# Mutational analysis of a helical minibinder against a CBM20 domain-containing protein

## Target and site

The target was a CBM20 domain-containing protein from Gammaproteobacteria, possibly a single domain of a longer chain. CBM20 domains are best known for binding starch.

Target sequence: MPASGRRAGSVVTVIVAKYDVGFGNSLYIRGEGAGLSWDTSVLMKNVENDVWVWTTNEMTEGMVSFKFLINDSTEHWSSGDNLSASAGETTTVSPSF

The binder was a 63-residue helical minibinder.

Starting binder sequence: NMSYAELLNYSPDELAEKFEEAMENYGKSDEADMQVAKLAVAMQRIAEKRLAKKKKKKGKKKQ

Structure prediction before any mutation:
Amino acid sequence: MPASGRRAGSVVTVIVAKYDVGFGNSLYIRGEGAGLSWDTSVLMKNVENDVWVWTTNEMTEGMVSFKFLINDSTEHWSSGDNLSASAGETTTVSPSF
Amino acid sequence: NMSYAELLNYSPDELAEKFEEAMENYGKSDEADMQVAKLAVAMQRIAEKRLAKKKKKKGKKKQ
Repeated sequence: MPASGRRAGSVVTVIVAKYDVGFGNSLYIRGEGAGLSWDTSVLMKNVENDVWVWTTNEMTEGMVSFKFLINDSTEHWSSGDNLSASAGETTTVSPSF
Repeated sequence: NMSYAELLNYSPDELAEKFEEAMENYGKSDEADMQVAKLAVAMQRIAEKRLAKKKKKKGKKKQ
């Protein structure tokens, strides 16, 4: 059956953290879902001085739960409750530490 | 690879296509990964500009 050869759309998930961590520091993300782990950090990409990004196209549905760390240090977690992002959406936050 | 400022000159459809193509090379090089990150931010910025324009256009009278 030659169904349409066109995908309905690509599912891409983006998390943007707006925070100036200062010279020599980096922002990391941990969480649950989409391959994230509370035990292993992922280094975020620094697009601008105060803009850090994590992306994936392997998340098809559901949500991720996440927080940030400065320099992969468990003593420098972002403050507040865990954050959430839905598959296929761009979620932008301004975390506090 | 293109700078963030250059990406802001493309249409949303063009950026979406570039983003999907860049994602196919995700993990293969630092340049490809950074390009994906730049595209994600540019797409968000362009979407915000379009919403702002819609609000201005919708806010005016007719008659």

The site was a strand surface rich in valine and threonine, including V14, V16, V47, V53, T90 and T92, with charged residues K18, K45, E48 and D50 around it. Loop residues such as V12 and N57 completed it. In the starting model, helix 3 of the binder supplied the main contacts: A37 lay against target V53, A40 against target V14, and Q44 hydrogen-bonded to target T92.

No laboratory measurement was made: the structures were computed, and each effect was judged from how favorably a structure prediction model rated the interface. "The reference" below means the best design so far.

## 1. D33E and A37I

If the mutant carrying D33E and A37I were tested, it would be expected to come out far behind the reference, which was retained. In the reference, binder A37 packed against target V53, and D33 only grazed target K45. The mutant had no reliably placed complex, so its new contacts could not be read. D33E preserved the negative charge, while A37I added bulk; crowding at position 37 is a possible inference, but the pair was not separated.

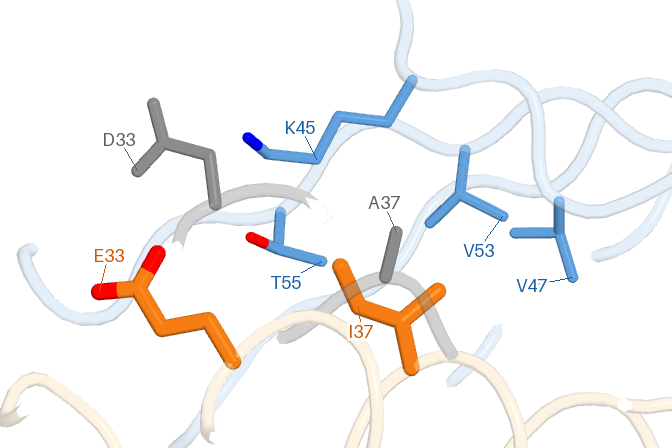
Close-up of A37I and D33E, with target residues K45, V47, V53 and T55; the old side chains are gray, the new ones orange and the target's residues blue. Here and below, any dashes link polar atoms that lie close in one sampled model; the text counts only contacts that most of the models share.

## 2. A37I and Q44V

Applied to this binder, A37I with Q44V was predicted to be strongly detrimental to binding the target, and the reference stayed in place. Binder A37 had packed on target V53, and Q44 had hydrogen-bonded to target T92. Valine cannot make that side-chain hydrogen bond, which may have contributed. The model again gave no dependable pose, leaving the share of each mutation open.

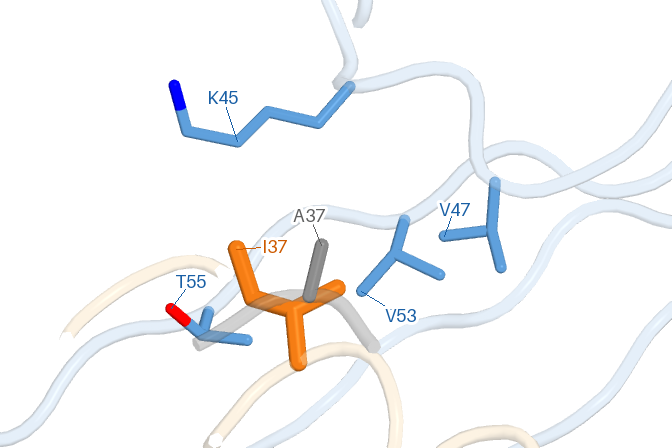
Close-up of A37I, with target residues K45, V47, V53 and T55.

## 3. M23Q and A37Y

Regarding the target, the variant with M23Q and A37Y was a much worse predicted binder than the reference, which was kept. M23, on helix 2 of the binder, had no lasting target contact to lose. A37 did, against target V53, and tyrosine is far larger than alanine. Poor accommodation of that bulk is a reasonable inference, although the mutant's placement was too uncertain to show it.

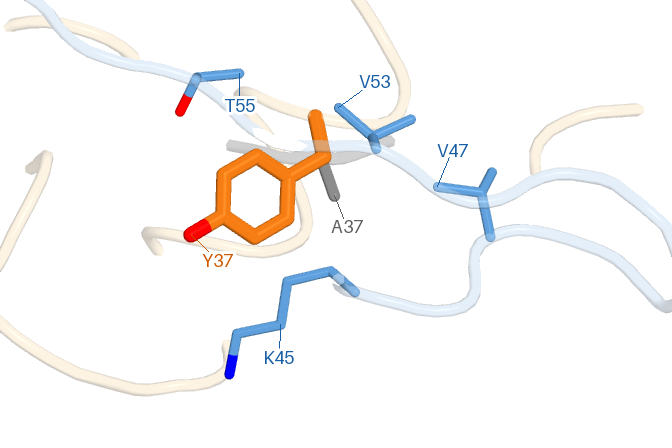
Close-up of A37Y, with target residues K45, V47, V53 and T55.

## 4. D33S and R45K

Predicted binding of the target by this binder after D33S and R45K deteriorated plainly, and the reference was unchanged. Serine at binder position 33 rested against target K45, which aspartate had only grazed, but it removed a negative charge beside that lysine. R45 had lightly touched target E48; K45 of the binder made no steady contact. The lost charge at position 33 may have mattered, but the mutations were tested together.

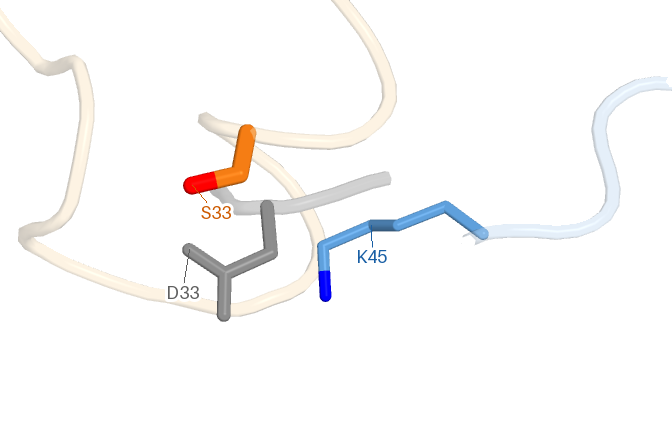
Close-up of D33S, with target residue K45.

## 5. K38E and A40Y

The predicted interaction between the target and the variant with K38E and A40Y suffered badly, so the reference was retained. Binder K38 had made only slight contact with target V47, whereas A40 had packed on target V14. K38E reversed a charge and A40Y introduced a large aromatic ring. Either could have disturbed the helix 3 surface, but no confident complex was available to distinguish them.

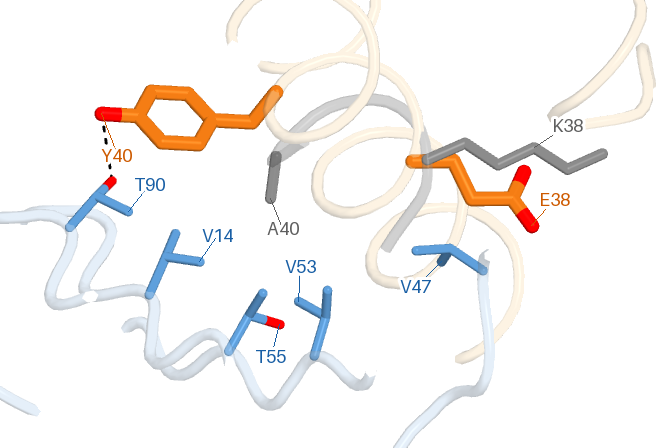
Close-up of A40Y and K38E, with target residues V14, V47, V53, T55 and T90.

## 6. M23K and E31A

If the mutant with M23K and E31A were tested, it would be expected to come out far ahead of the reference; it became the new reference. Binder K23 now packed on target V12, where M23 had made no steady contact. Position 31 touched nothing before or after. Elsewhere, binder V41 gained packing on target V16. The long aliphatic part of lysine could plausibly cover V12, but the gain belongs to the pair, since neither mutation was tested alone.

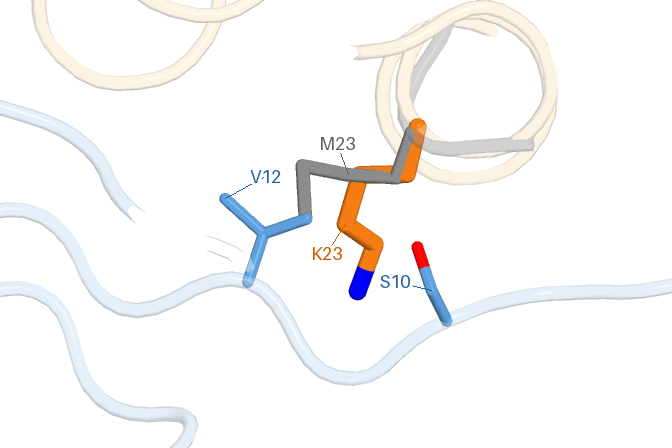
Close-up of M23K, with the old binder laid onto the new pose and target residues S10 and V12.

## 7. Y26D and A37V

Applied to the new reference, Y26D with A37V was predicted to be strongly detrimental to binding the target, and neither mutation was carried forward. Binder Y26, in a loop, had packed on target V12, T55, T56 and N57, while its side chain hydrogen-bonded to T55 and to the backbone of T55 and T56. Aspartate lacks the aromatic ring, a likely contributor. A37 had packed on target V53, but the mutant's pose was too uncertain to compare.

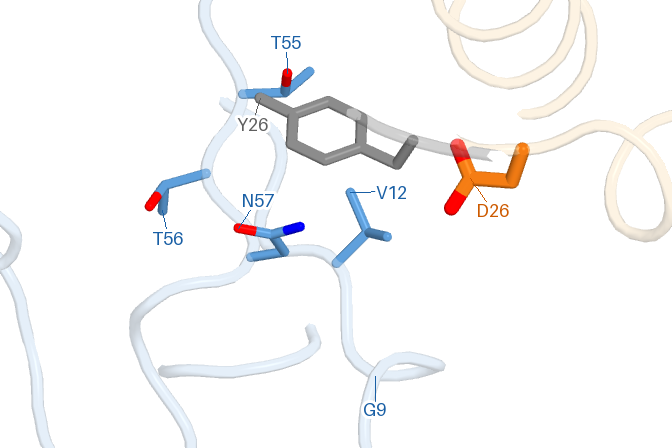
Close-up of Y26D, with target residues G9, V12, T55, T56 and N57.

## 8. Q44V

Regarding the target, the Q44V variant was a better predicted binder than the reference, and it replaced the reference. Binder Q44 had packed on and hydrogen-bonded to target T92. V44 made only light contact with target T90 and T92, so the visible contacts do not explain the gain. Valine's lower polarity may suit this surface, but that remains an inference.

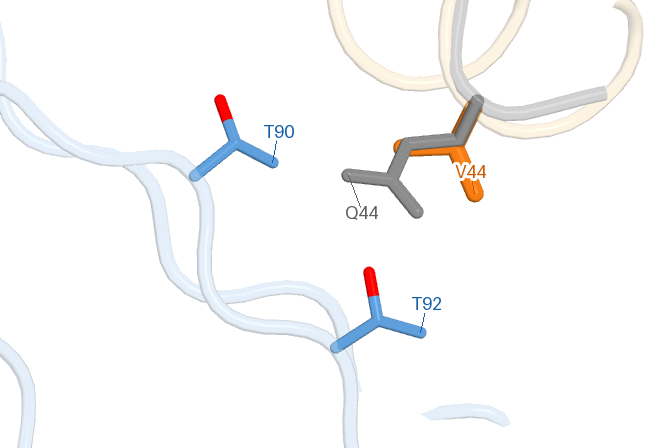
Close-up of Q44V, with target residues T90 and T92.

## 9. Y26N and A37M

Predicted binding of the target by this binder after Y26N and A37M deteriorated sharply, leaving the reference unchanged. Binder N26 still packed on target V12 and hydrogen-bonded to T55, and its backbone hydrogen-bonded to N57, but contact with T56 was gone. M37 reached more of the target than A37, packing on K45, V47, V53 and T55. Meanwhile, binder Y4 lost target V47 and A40 lost target V14. Loss of the aromatic ring at position 26 may have outweighed the added methionine contacts.

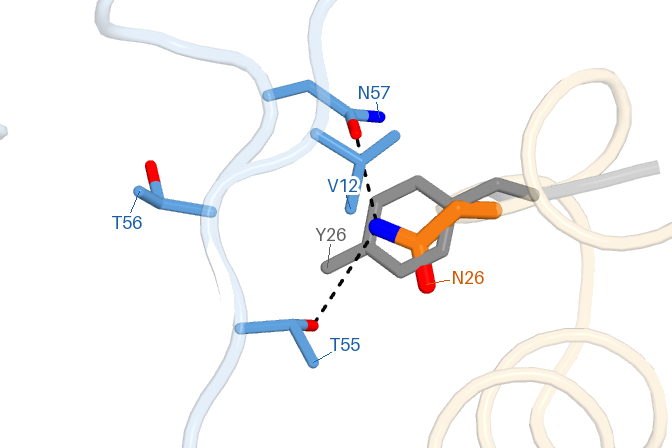
Close-up of Y26N, with target residues V12, T55, T56 and N57.

## 10. E24Q and Y26F

The predicted interaction between the target and the variant with E24Q and Y26F suffered, and the reference was kept. Binder position 24 had no steady target contact in either form. F26 still packed on target T55, T56 and N57, but lost V12 and every hydrogen bond made by Y26. Since phenylalanine differs from tyrosine by lacking the hydroxyl, those lost bonds are a plausible cause.

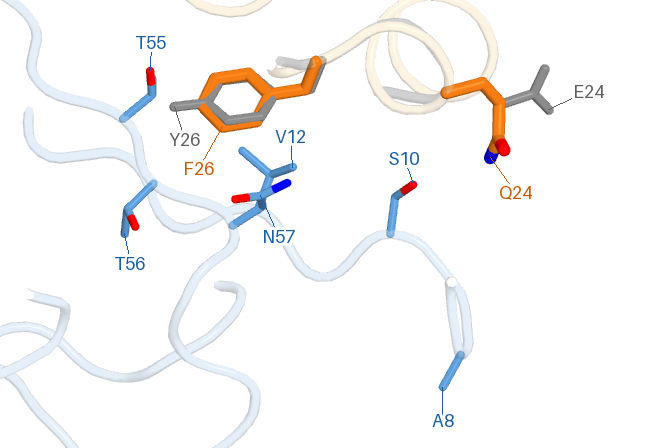
Close-up of Y26F and E24Q, with target residues A8, S10, V12, T55, T56 and N57.

## 11. Y4W and Y26F

If the mutant with Y4W and Y26F were tested, it would be expected to come out far behind the reference, which remained in place. Binder W4 kept the packing on target V47 and E48 and added a hydrogen bond to the backbone of V47. Binder R45 also gained a salt bridge with target E48. F26 again lacked the hydrogen bonds of Y26 and its contact with V12. That loss may have contributed, though Y4W was not isolated.

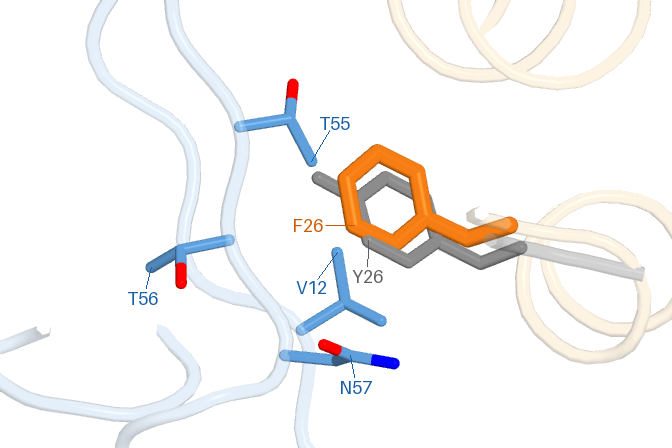
Close-up of Y26F, with target residues V12, T55, T56 and N57.

## 12. Y4L

Applied to this binder, Y4L was predicted to be neutral for binding the target, and the reference was not replaced. Binder L4 kept its packing on target E48 but lost V47. Binder R45 gained a salt bridge with target E48, which may have offset the smaller contact at position 4.

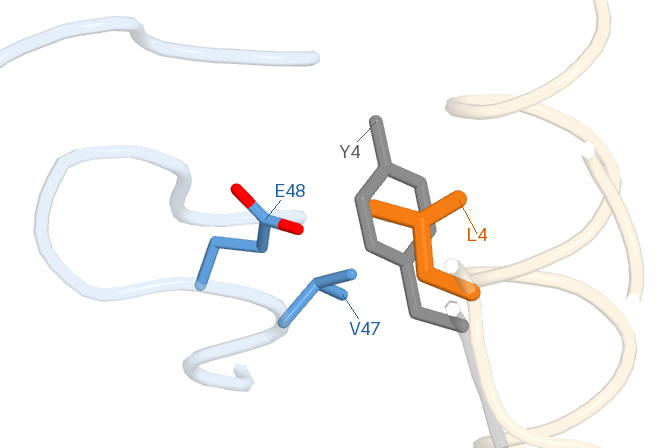
Close-up of Y4L, with target residues V47 and E48.

## 13. Y4K and V41W

Regarding the target, the variant with Y4K and V41W was a worse predicted binder than the reference, which was retained. Binder K4 hydrogen-bonded to the backbone of target V47 but no longer packed there. W41 gained packing and a hydrogen bond with target E48, yet lost V16, and binder A40 lost V14. Binder R45 formed salt bridges with target E48 and D50, but also sat near like-charged K18. Tryptophan's bulk may have cost some valine packing; the mutations were not separated.

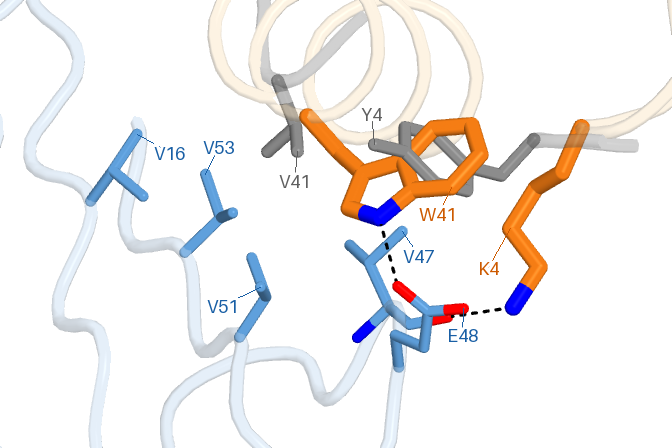
Close-up of V41W and Y4K, with target residues V16, V47, E48, V51 and V53.

## 14. A40F and V41I

Predicted binding of the target by this binder after A40F and V41I deteriorated greatly, so neither mutation was kept. Binder A40 had packed on target V14, and V41 on target V16, V47 and V51. Both replacements were larger, making crowding a possible inference. No trustworthy pose was obtained to test that reading.

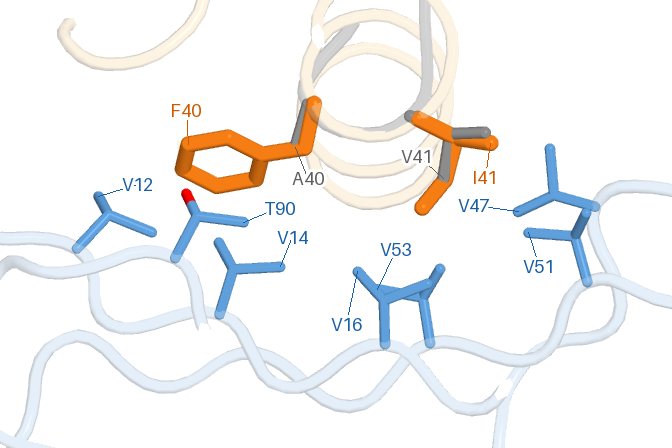
Close-up of V41I and A40F, with target residues V12, V14, V16, V47, V51, V53 and T90.

## 15. K23I and V44L

The predicted interaction between the target and the variant with K23I and V44L suffered badly, and the reference stood. Binder I23 still packed on target V12, and L44 still only brushed T90 and T92. The visible losses lay elsewhere: Y26 from V12, V41 from V16, and the salt bridge between binder E48 and target K18. Binder D33 gained packing on target K45. The direct contacts at the mutated positions do not explain the drop.

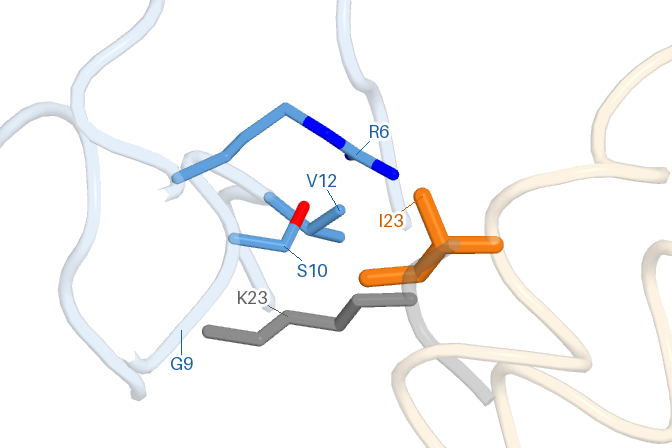
Close-up of K23I, with target residues R6, G9, S10 and V12.

## 16. E48K

If E48K were tested, it would be expected to come out behind the reference, which was retained. Binder E48 had formed a salt bridge with target K18; K48 made no steady contact. Replacing an attractive charge with one that repels K18 is a likely explanation.

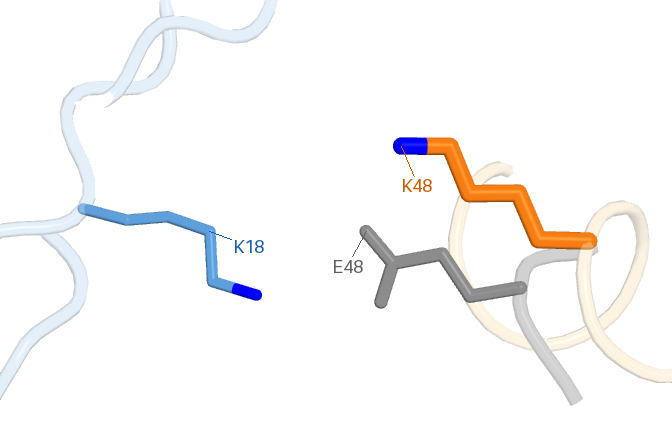
Close-up of E48K, with target residue K18.

## 17. A37I and V41A

Applied to this binder, A37I with V41A was predicted to be beneficial for binding the target, and the pair was carried forward. Binder I37 packed on target K45 as well as V53, while A41 kept V47 but lost V16 and V51. V44 gained V16 and K18, and Y4 gained a hydrogen bond to target E48. Binder Y26 lost its hydrogen bond to the backbone of T56, and A40 lost V14. The smaller side chain at 41 may have helped accommodate isoleucine at 37, but only the combination was tested.

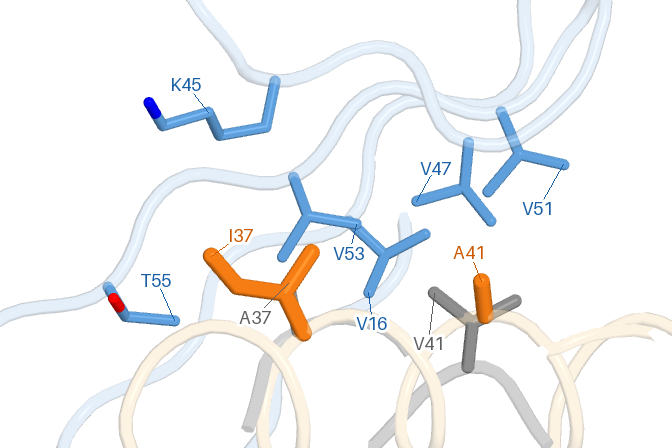
Close-up of V41A and A37I, with target residues V16, K45, V47, V51, V53 and T55.

## Final design

The last mutant was the best design overall, combining M23K, E31A, Q44V, A37I and V41A. It was predicted to be far better than the starting binder, with a confidently modelled interface.

Final binder sequence: NMSYAELLNYSPDELAEKFEEAKENYGKSDAADMQVIKLAAAMVRIAEKRLAKKKKKKGKKKQ

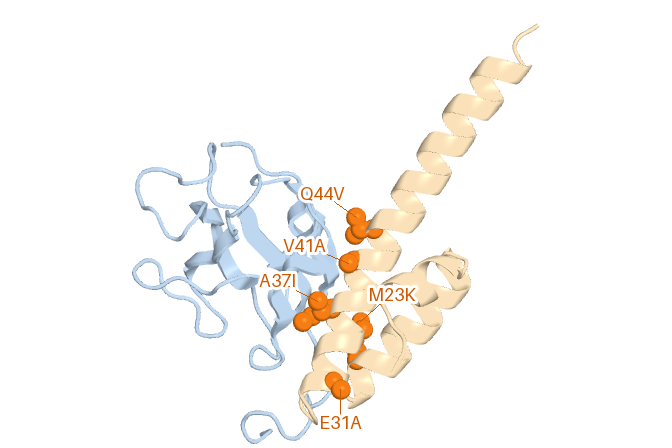
The whole final complex, with the target pale blue, the binder pale orange and the side chains that differ from the start shown as orange spheres.

## What this target wants from a binder

The predictions favored tyrosine at binder position 26, where an aromatic ring and a hydroxyl together served target V12, T55, T56 and N57. Aspartate, asparagine and phenylalanine all accompanied losses, though always alongside another mutation.

On helix 3, the predictions favored modest nonpolar side chains facing the target's valines. Valine at 44 was supported on its own. Isoleucine at 37 was favorable only with alanine at 41; earlier pairings containing it failed. Large aromatic residues at 37, 40 or 41 are best avoided, with the caution that each was tested in company.

Charge should complement the target. Glutamate at 48 suited K18, and lysine there was unfavorable by itself. Arginine at 45 could pair with target E48 and D50, although its individual value was not isolated. Lysine at 23 covered V12 in the favored designs, but its benefit was never separated from E31A. Position 4 was more tolerant: leucine was predicted to perform about as well as tyrosine.